Changing a nanobody's interface with the phosphocarrier protein HPr

The surface that this nanobody covered on HPr, a phosphocarrier protein from Clostridiaceae, had a nonpolar side and a polar side. A helical stretch displayed leucine, methionine and alanine around a glutamate, and beside it lay strand and loop residues bearing hydroxyl, amide and charged groups. All structures and binding effects described here were predicted by computation, and none was measured in a laboratory.

Target sequence: MVEWEYTIQDPEGLHARPASKLVMKAMKFSSDIRVSLYQNSADAKNILEVMALGAGRNDKILVRASGEDEEEALEAVKQVLAQENDLNP

Starting nanobody: EVQLVESGGGLVQAGESLRLSCAASGSDFSRQVYGWYRQPPGKQREGVAAIGRGGKAFYAESVKGRFAISKANAKNTVYLQMNSLRPEDTAVYYCKVNGKIPEYWGQGTQVTVSS

Predicted starting complex, target first:
Amino acid sequence: MVEWEYTIQDPEGLHARPASKLVMKAMKFSSDIRVSLYQNSADAKNILEVMALGAGRNDKILVRASGEDEEEALEAVKQVLAQENDLNP
Amino acid sequence: EVQLVESGGGLVQAGESLRLSCAASGSDFSRQVYGWYRQPPGKQREGVAAIGRGGKAFYAESVKGRFAISKANAKNTVYLQMNSLRPEDTAVYYCKVNGKIPEYWGQGTQVTVSS
């Protein structure tokens, strides 16, 4: 199990575009990947849960990956989130 | 500790409407994220709708425009209004508090839509 804390930089937070990119990337891995904010968490492979999490700018989220490919999964998630919503047009 | 009780399911004909209710107890209702899920016969459970602590709603593409999720904070109740029902909406519908540890699910309510 590996973890990573990240403070959301996007002024609009974890909105539909970055949320979709996160979900699509997370689905490529077999690990269980969860994104937590306060006492709520979301399955990173479930777009409805990620969107409903309501992570906004300056919110600190915890990303946790657990499974056979957990290190690769976490690194992939870091790349998606730390790119500041640079979703290839 | 959270208890979730679903109700409002039943047998209806295609094109009709149903409203499901999810009564929540023992929780900080207004700050929690809720979702409706369904399990069609012989299939895996799938997400239908979710509502965030700020009241913003999100929907699966297959139900967008037909279903509406809402919260009544004064009643500690989450609703799922289901309009223009289709036979493929037949499933056991579950309410869930998303992100609570341990995760809490309701017992489910059967919705059957005949053609």
């Amino acid at each position: 199990m590996v973890e990573w804390e990240y403070t959301i930089q996007d002024p609009e937070g974890l909105h539909a575009r970055p949320a979709s990119k996160l979900v699509m990337k997370a689905m490529k891995f077999s690990s269980d990947i969860r994104v937590s904010l306060y006492q709520n968490s979301a399955d990173a492979k479930n777009i409805l849960e990620v969107m409903a999490l309501g992570a906004g700018r300056n919110d600190k989220i915890l990303v946790r990956a657990s499974g056979e490919d957990e290190e690769e999964a976490l690194e992939a998630v870091k790349q998606v989130l730390a790119q500041e919503n640079d979703l290839n047009p | 500790e959270v208890q979730l009780v679903e109700s409002g399911g039943g047998l209806v004909q295609a094109g009709e409407s149903l409203r499901l209710s999810c009564a929540a107890s023992g929780s900080d209702f207004s700050r929690q994220v809720y979702g409706w899920y369904r399990q069609p016969p012989g299939k895996q459970r799938e997400g239908v709708a979710a509502i965030g602590r700020g009241g913003k709603a999100f929907y699966a593409e297959s139900v967008k425009g037909r279903f509406a999720i809402s919260k009544a904070n004064a009643k500690n109740t989450v609703y799922l209004q289901m309009n223009s029902l289709r036979p493929e909406d037949t499933a056991v519908y579950y309410c869930k508090v998303n992100g609570k540890i341990p995760e809490y699910w309701g017992q489910g309510t059967q919705v059957t839509v005949s053609s």

Residues are numbered sequentially along each chain, without an antibody numbering scheme. Each round altered the current lead, initially the starting nanobody, and was compared with it. Changes were carried forward only when the variant became the new lead.

1. Changing Ala50 to Glu, Gly52 to Arg and Phe58 to Asn, all in CDR2, was predicted to be deleterious. Ala50 had rested against the target's Leu48, Gly52 had grazed its Ala52, and Phe58 had covered its Met51 and Ala52. The variant could not be placed reliably on HPr. Charged and polar groups probably suited this nonpolar patch poorly, although no single change could be blamed.

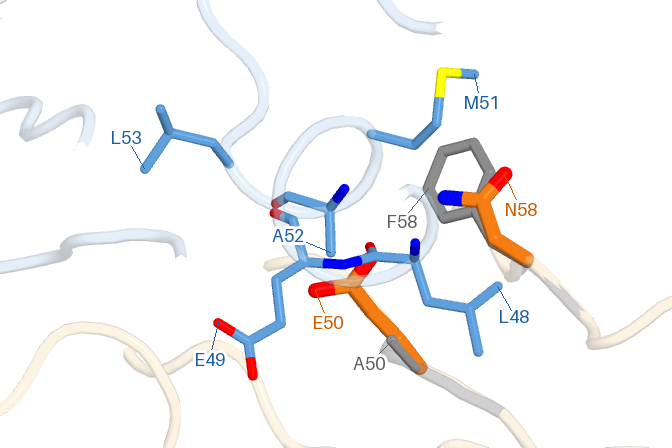
Ala50 to Glu and Phe58 to Asn, overlaid on the earlier pose near target Leu48, Met51 and Ala52, with old side chains gray, new ones orange and target residues blue. Each close-up shows one of several predicted models, with close polar atoms joined by dashes; the discussion ignores those that don't recur across predictions.

2. With Phe58 changed to Ile and Lys96 to Tyr, predicted binding was weaker. Lys96, in CDR3, had formed a salt bridge with the target's Glu49, which an uncharged tyrosine cannot reproduce. Isoleucine also offered less surface than the ring it replaced. No dependable binding geometry emerged, and either loss could have contributed.

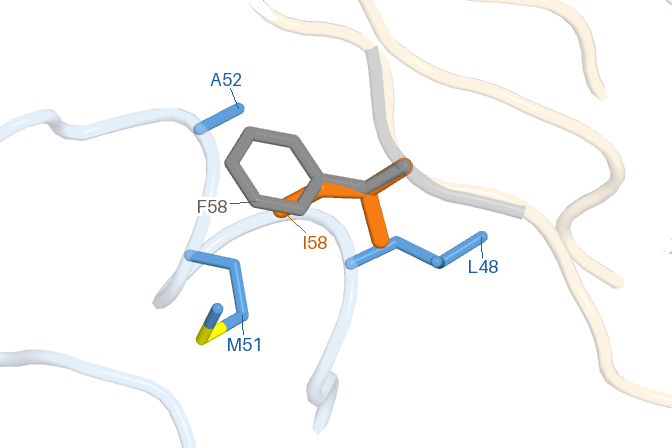
Phe58 to Ile, overlaid on the earlier pose near target Met51 and Ala52.

3. A variant combining Val33 to Met, Gly52 to Leu and Phe58 to Gly was predicted to bind worse. Val33, in CDR1, had nestled against the target's Asn40 and Ala52, so all three positions bordered that alanine. The new complex was too uncertain to interpret. Enlarging two side chains while deleting the ring may have spoiled a close fit.

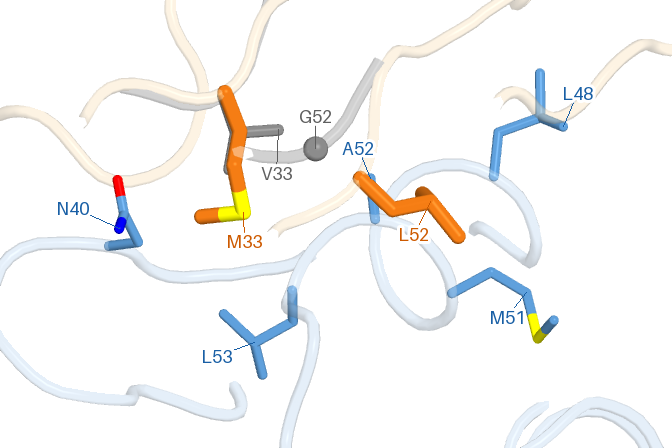
Val33 to Met and Gly52 to Leu, overlaid on the earlier pose near target Asn40 and Ala52.

4. Changing Ala50 to Gly and Tyr59 to Gln was expected to reduce affinity. Both CDR2 residues had faced the target's Leu48, the alanine closely and the tyrosine only marginally. The variant's position on HPr was unresolved. Loss of the alanine's methyl group, a small nonpolar contact, was a plausible but untested cause.

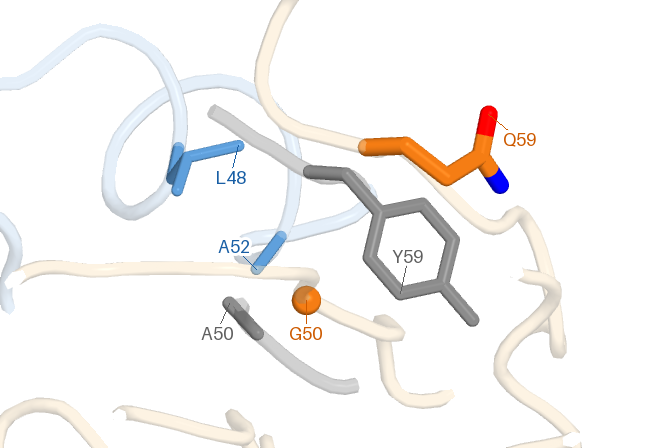
Ala50 to Gly and Tyr59 to Gln beside target Leu48 and Ala52.

5. On its own, Phe58 to Ile was predicted to be deleterious. The contact with the target's Met51 and Ala52 gave way to an uncertain arrangement. Because isoleucine is also hydrophobic, this isolated change suggested that the site needed the reach or flat face of the ring. Aromatic rings often pair well with methionine.

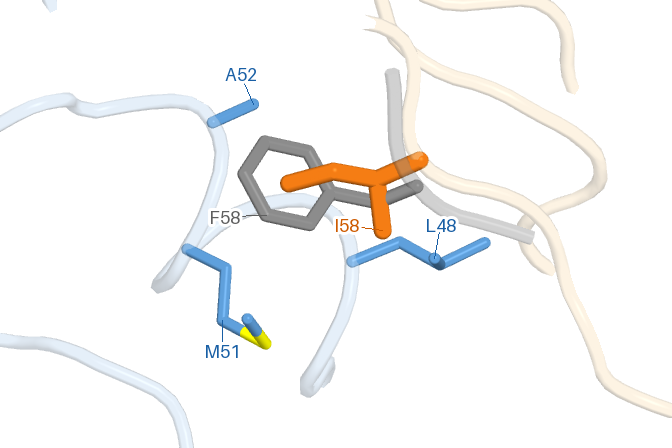
Phe58 to Ile beside target Leu48, Met51 and Ala52.

6. Ile101 to Glu, in CDR3, was predicted to be beneficial. The isoleucine had made no consistent contact with HPr, whereas the glutamate formed a salt bridge with the target's Arg64. The backbone of the nanobody's Gly99 also gained a hydrogen bond to the target's Ser41. An idle side chain had apparently found a complementary charge, and the variant became the current lead.

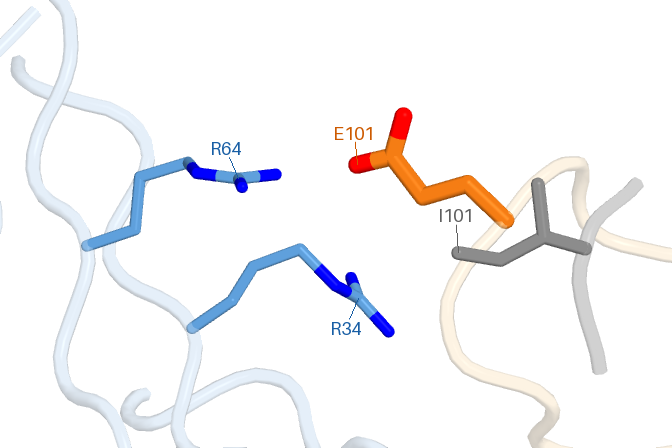
Ile101 to Glu with target Arg34 and Arg64.

7. Predicted binding was weaker after Asn98 was changed to Gly and Gly99 to Ile. In CDR3, Asn98 had lain against the target's Glu49 and shared a backbone-to-backbone hydrogen bond with its Ser41. Gly98 only skimmed the surface, while Ile99 kept that position's backbone bond to Ser41. The losses at position 98 seemed the likelier cause, and a new hydrogen bond from the framework's Tyr37 to the target's Asn46 did not make up for them.

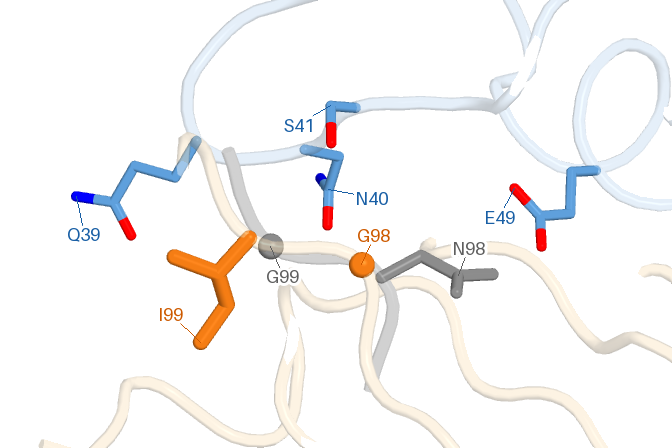
Asn98 to Gly and Gly99 to Ile near target Asn40, Ser41 and Glu49.

8. Together, Val33 to Gln, Gly52 to Lys and Gly99 to His were expected to reduce affinity sharply. In the current lead, the backbones of Val33 and Gly99 had hydrogen-bonded to the target's Asn40 and Ser41, respectively, and Val33 and Gly52 had bordered its Ala52. No trustworthy complex was obtained. Larger polar side chains in all three loops may have prevented such a close approach.

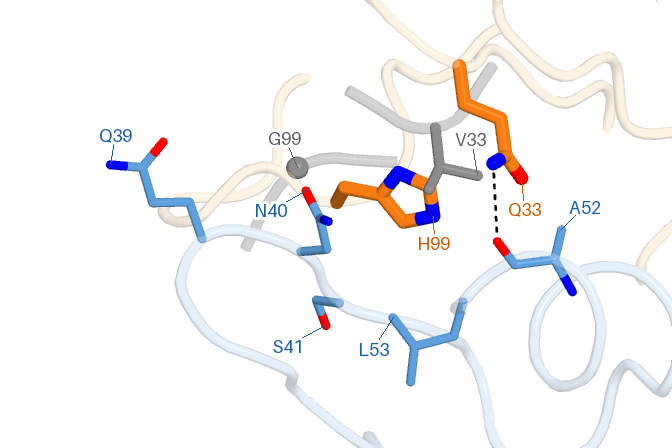
Gly99 to His and Val33 to Gln near target Asn40, Ser41 and Ala52.

9. The pairing of Asn98 to Thr with Glu101 to Arg was predicted to bind much worse. The charge reversal put a positive side chain where the salt bridge to the target's Arg64 had been, inviting repulsion. Threonine may also have disturbed the contacts of Asn98 with the target's Ser41 and Glu49. The modelled complex was too doubtful to distinguish these explanations.

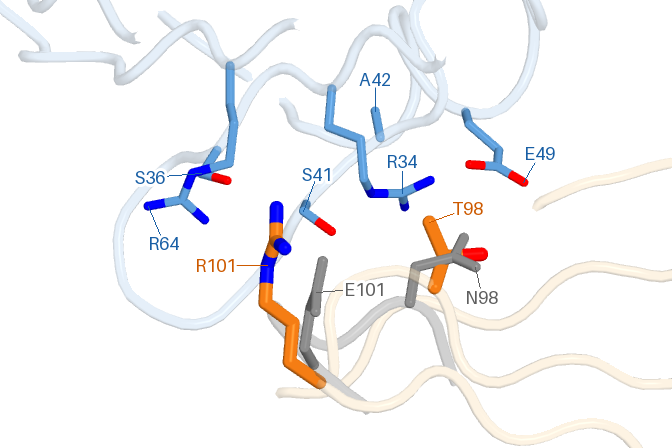
Asn98 to Thr and Glu101 to Arg near target Ser41, Glu49 and Arg64.

10. Changing Gln32 to Arg in CDR1 and Arg53 to Ser in CDR2 was expected to enhance affinity. Gln32 had brushed the target's Gln39 and Asn40, and Arg32 likewise only brushed Asn40. Ser53 gave up the old arginine's contact with the target's Tyr38 and gained no lasting replacement. These contacts did not explain the improvement. Both changes entered the current lead.

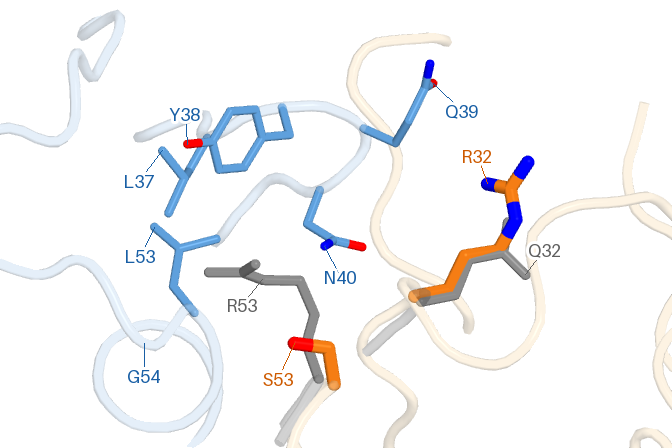
Arg53 to Ser and Gln32 to Arg near target Tyr38, Gln39 and Asn40.

11. Phe58 to Val with Asn98 to Ser was predicted to be strongly deleterious. Smaller side chains replaced both the ring over the target's Met51 and Ala52 and the asparagine beside its Ser41 and Glu49. The variant found no convincing placement, perhaps because both sides of the interface were loosened at once.

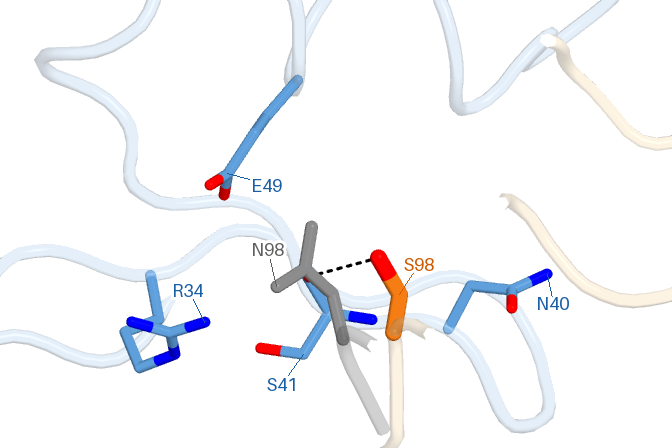
Asn98 to Ser near target Ser41 and Glu49.

12. When Arg31 was changed to Tyr and Asn98 to His, predicted binding was far weaker. Tyr31 preserved the CDR1 backbone hydrogen bond to the target's Asn40, and neighboring Arg32 gained one to the backbone of the target's Gln39. His98 still leaned on the target's Glu49, but both it and Gly99 lost their bonds to the target's Ser41. The nanobody's Glu103 also lost its salt bridge to the target's Arg34. The pattern suggested that the bulkier histidine had displaced CDR3.

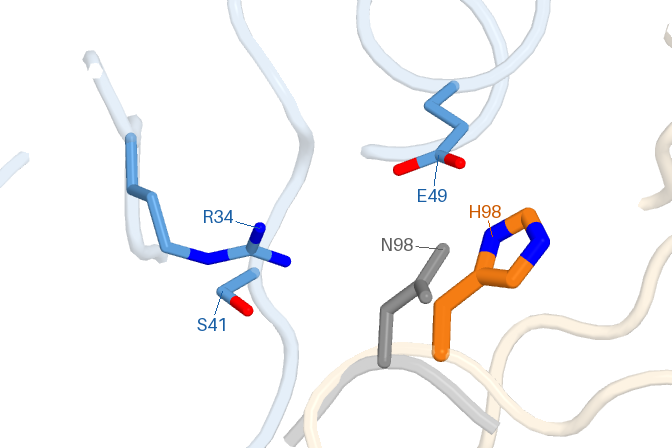
Asn98 to His near target Arg34, Ser41 and Glu49.

13. A variant with Ala50 to Gly, Ile51 to Phe and Phe58 to Leu was predicted to bind far worse. Ala50 and Phe58 had met the target's Leu48, Met51 and Ala52, while Ile51 had scarcely reached Ala52. The new interface could not be defined. Trimming the contact residues probably cost nonpolar surface, and an added ring at position 51 may have distorted CDR2.

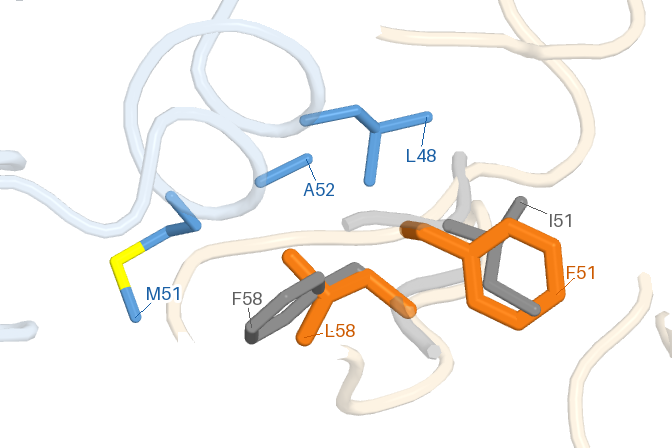
Phe58 to Leu and Ile51 to Phe, overlaid on the earlier pose near target Met51 and Ala52.

14. Val33 to Pro, made alone, was expected to reduce affinity greatly. Valine had fitted against the target's Asn40 and Ala52, with a backbone hydrogen bond to Asn40, but the proline variant had no reliable orientation. Proline lacks a backbone NH and restricts the shape of a loop, which this particular lead may have been unable to accommodate.

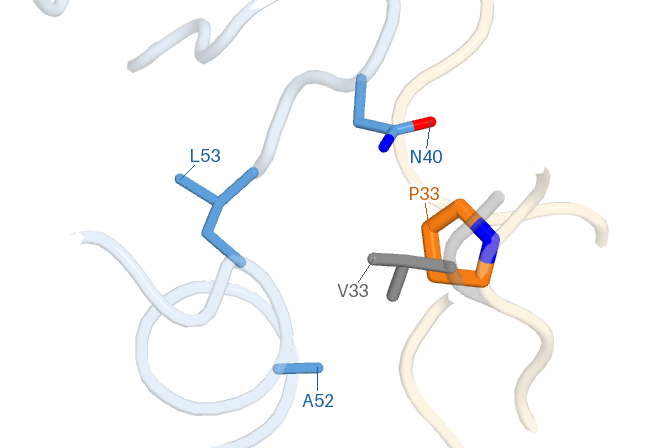
Val33 to Pro beside target Asn40 and Ala52.

15. Changing Ala50 to Gly, Asn98 to Ser and Gly99 to Ser was predicted to be deleterious. Gly50 lost the contact with the target's Leu48 and only grazed its Ala52. Both serines stayed near the target's Ser41, but without the earlier backbone hydrogen bonds, and position 98 barely reached its Glu49. Backbone contacts thus seemed to depend on side chains that positioned the loop.

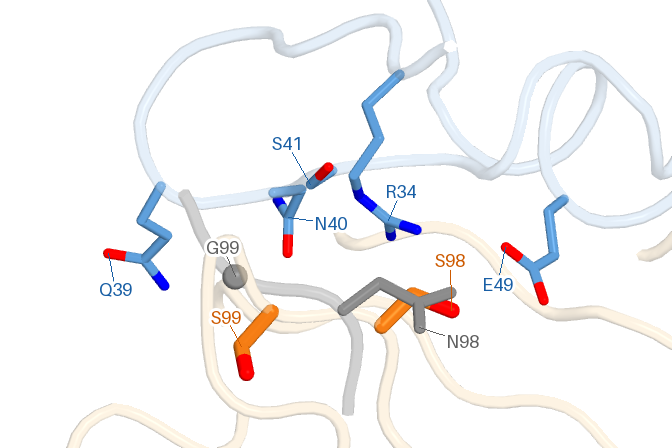
Asn98 to Ser and Gly99 to Ser near target Ser41 and Glu49.

16. With Gly52 changed to Ser, Tyr59 to Val and Glu103 to Asp, predicted binding was stronger. Ser52 sat against the target's Ala52, which glycine had only grazed. Val59 remained marginal to the target's Leu48, and the shorter Asp103 kept the CDR3 salt bridge to its Arg34. A small side chain may have filled a gap at position 52, though its effect was not isolated. All three changes joined the current lead.

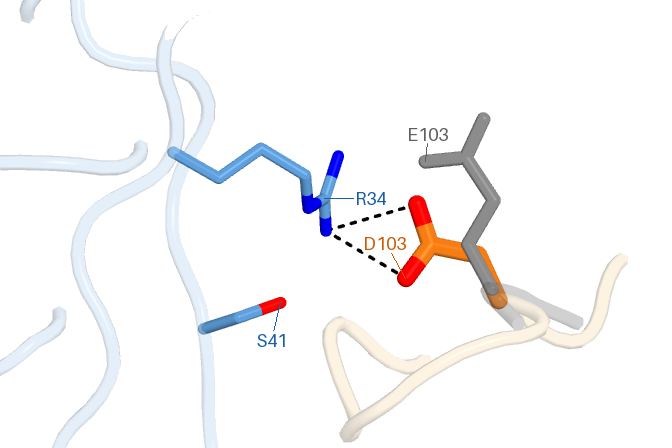
Glu103 to Asp with target Arg34 and Ser41.

17. The combination of Arg32 to Tyr, Ser52 to Val and Lys96 to Asn was predicted to be highly deleterious. Arg32 had made only light contact with the target's Gln39 and Asn40. However, asparagine removed the charge that paired with the target's Glu49, and branched valine may have crowded its Ala52. With no credible arrangement to inspect, these remained inferences.

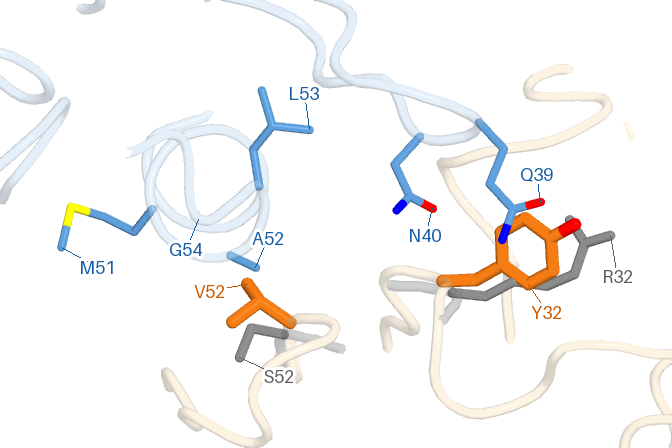
Ser52 to Val and Arg32 to Tyr, overlaid on the earlier pose near target Asn40 and Ala52.

18. Val33 to Pro together with Gly99 to Ile was predicted to bind better. Pro33 stayed against the target's Asn40 and Ala52 without valine's backbone hydrogen bond, while the nanobody's Arg32 gained a hydrogen bond to Asn40. Ile99 touched the target only lightly and lost the bond to its Ser41, and the nanobody's Lys96 came near the like-charged target Arg34. These mixed contacts did not readily explain the gain. The contrast with round 14 suggested that proline depended on Ile99, on the changes from round 16, or on both. The pair was carried into the current lead.

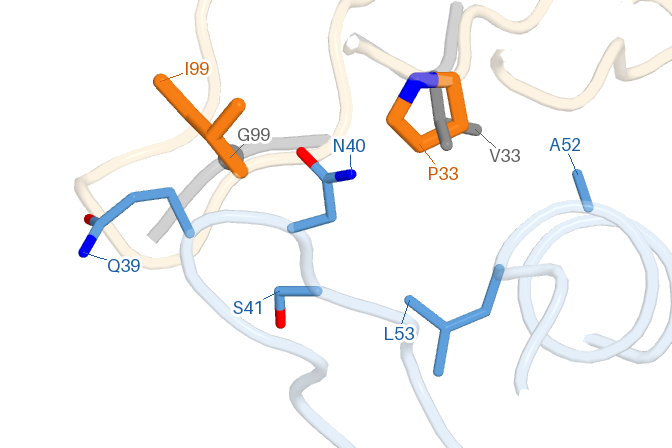
Val33 to Pro and Gly99 to Ile near target Asn40, Ser41 and Ala52.

19. Predicted binding was much weaker with Ala50 changed to Ile and Ser53 back to Arg. Ile50 spread its contact from the target's Leu48 to Glu49 and Ala52, but the nanobody's Pro33 lost its own contact with Ala52. Arg53 only skimmed the area around the target's Tyr38. New hydrogen bonds from Asn98 to the target's Glu49 and from the Ile99 backbone to its Ser41 did not compensate. The larger residue at position 50 may have wedged the surfaces apart, a reminder that added contacts need not improve a fit.

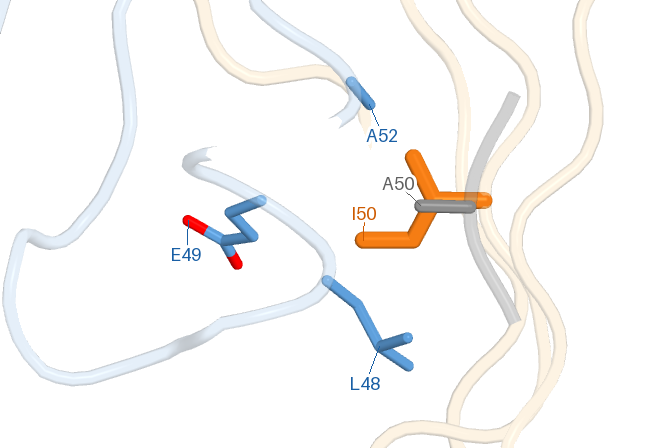
Ala50 to Ile beside target Leu48, Glu49 and Ala52.

The best design overall was the lead from round 18, which had a confidently modelled interface and was predicted to bind far better than the starting nanobody. It carried Gln32 to Arg, Val33 to Pro, Gly52 to Ser, Arg53 to Ser, Tyr59 to Val, Gly99 to Ile, Ile101 to Glu and Glu103 to Asp.

Final nanobody: EVQLVESGGGLVQAGESLRLSCAASGSDFSRRPYGWYRQPPGKQREGVAAISSGGKAFVAESVKGRFAISKANAKNTVYLQMNSLRPEDTAVYYCKVNIKEPDYWGQGTQVTVSS

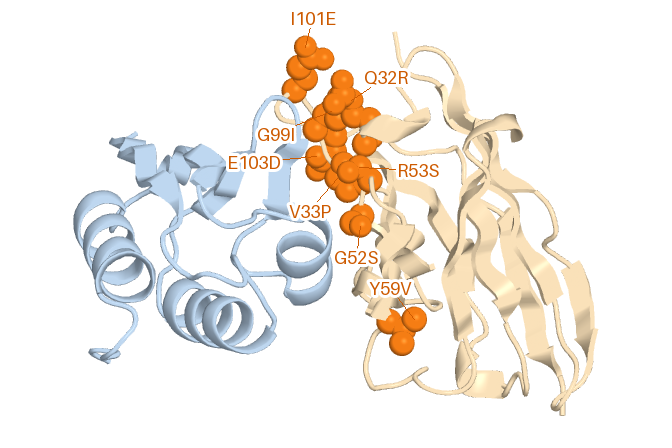
The final complex, with the target pale blue, the nanobody pale orange and side chains that differ from the start as orange spheres.

On the target's helical patch, the predictions favored an aromatic Phe58 over Met51 and Ala52, a small Ala50 against Leu48, and compact residues at binder positions 33 and 52 around Ala52. For the target's Glu49, they favored retaining the positive Lys96, the hydrogen-bonding Tyr37 and the neighboring Asn98. Along the polar side, the binder's Arg31 backbone and Arg32 bonded to target Asn40, while its Asn98 and Lys100 paired backbone to backbone with target Ser41 and Gln39. Acidic residues suited the target's arginines: Asp103 paired with Arg34, and Glu101 was beneficial alone, although its bridge to Arg64 was not among the final design's contacts.

The predictions disfavored losing the ring at 58, replacing Asn98, removing the charge at 96, reversing it at 101, shrinking or enlarging Ala50, and putting bulk at 52. Of these, only the change at 58 was tested alone, so the others rested on combined changes. Proline at 33 was favored only in the company of other changes and could not be assumed to transfer to another binder.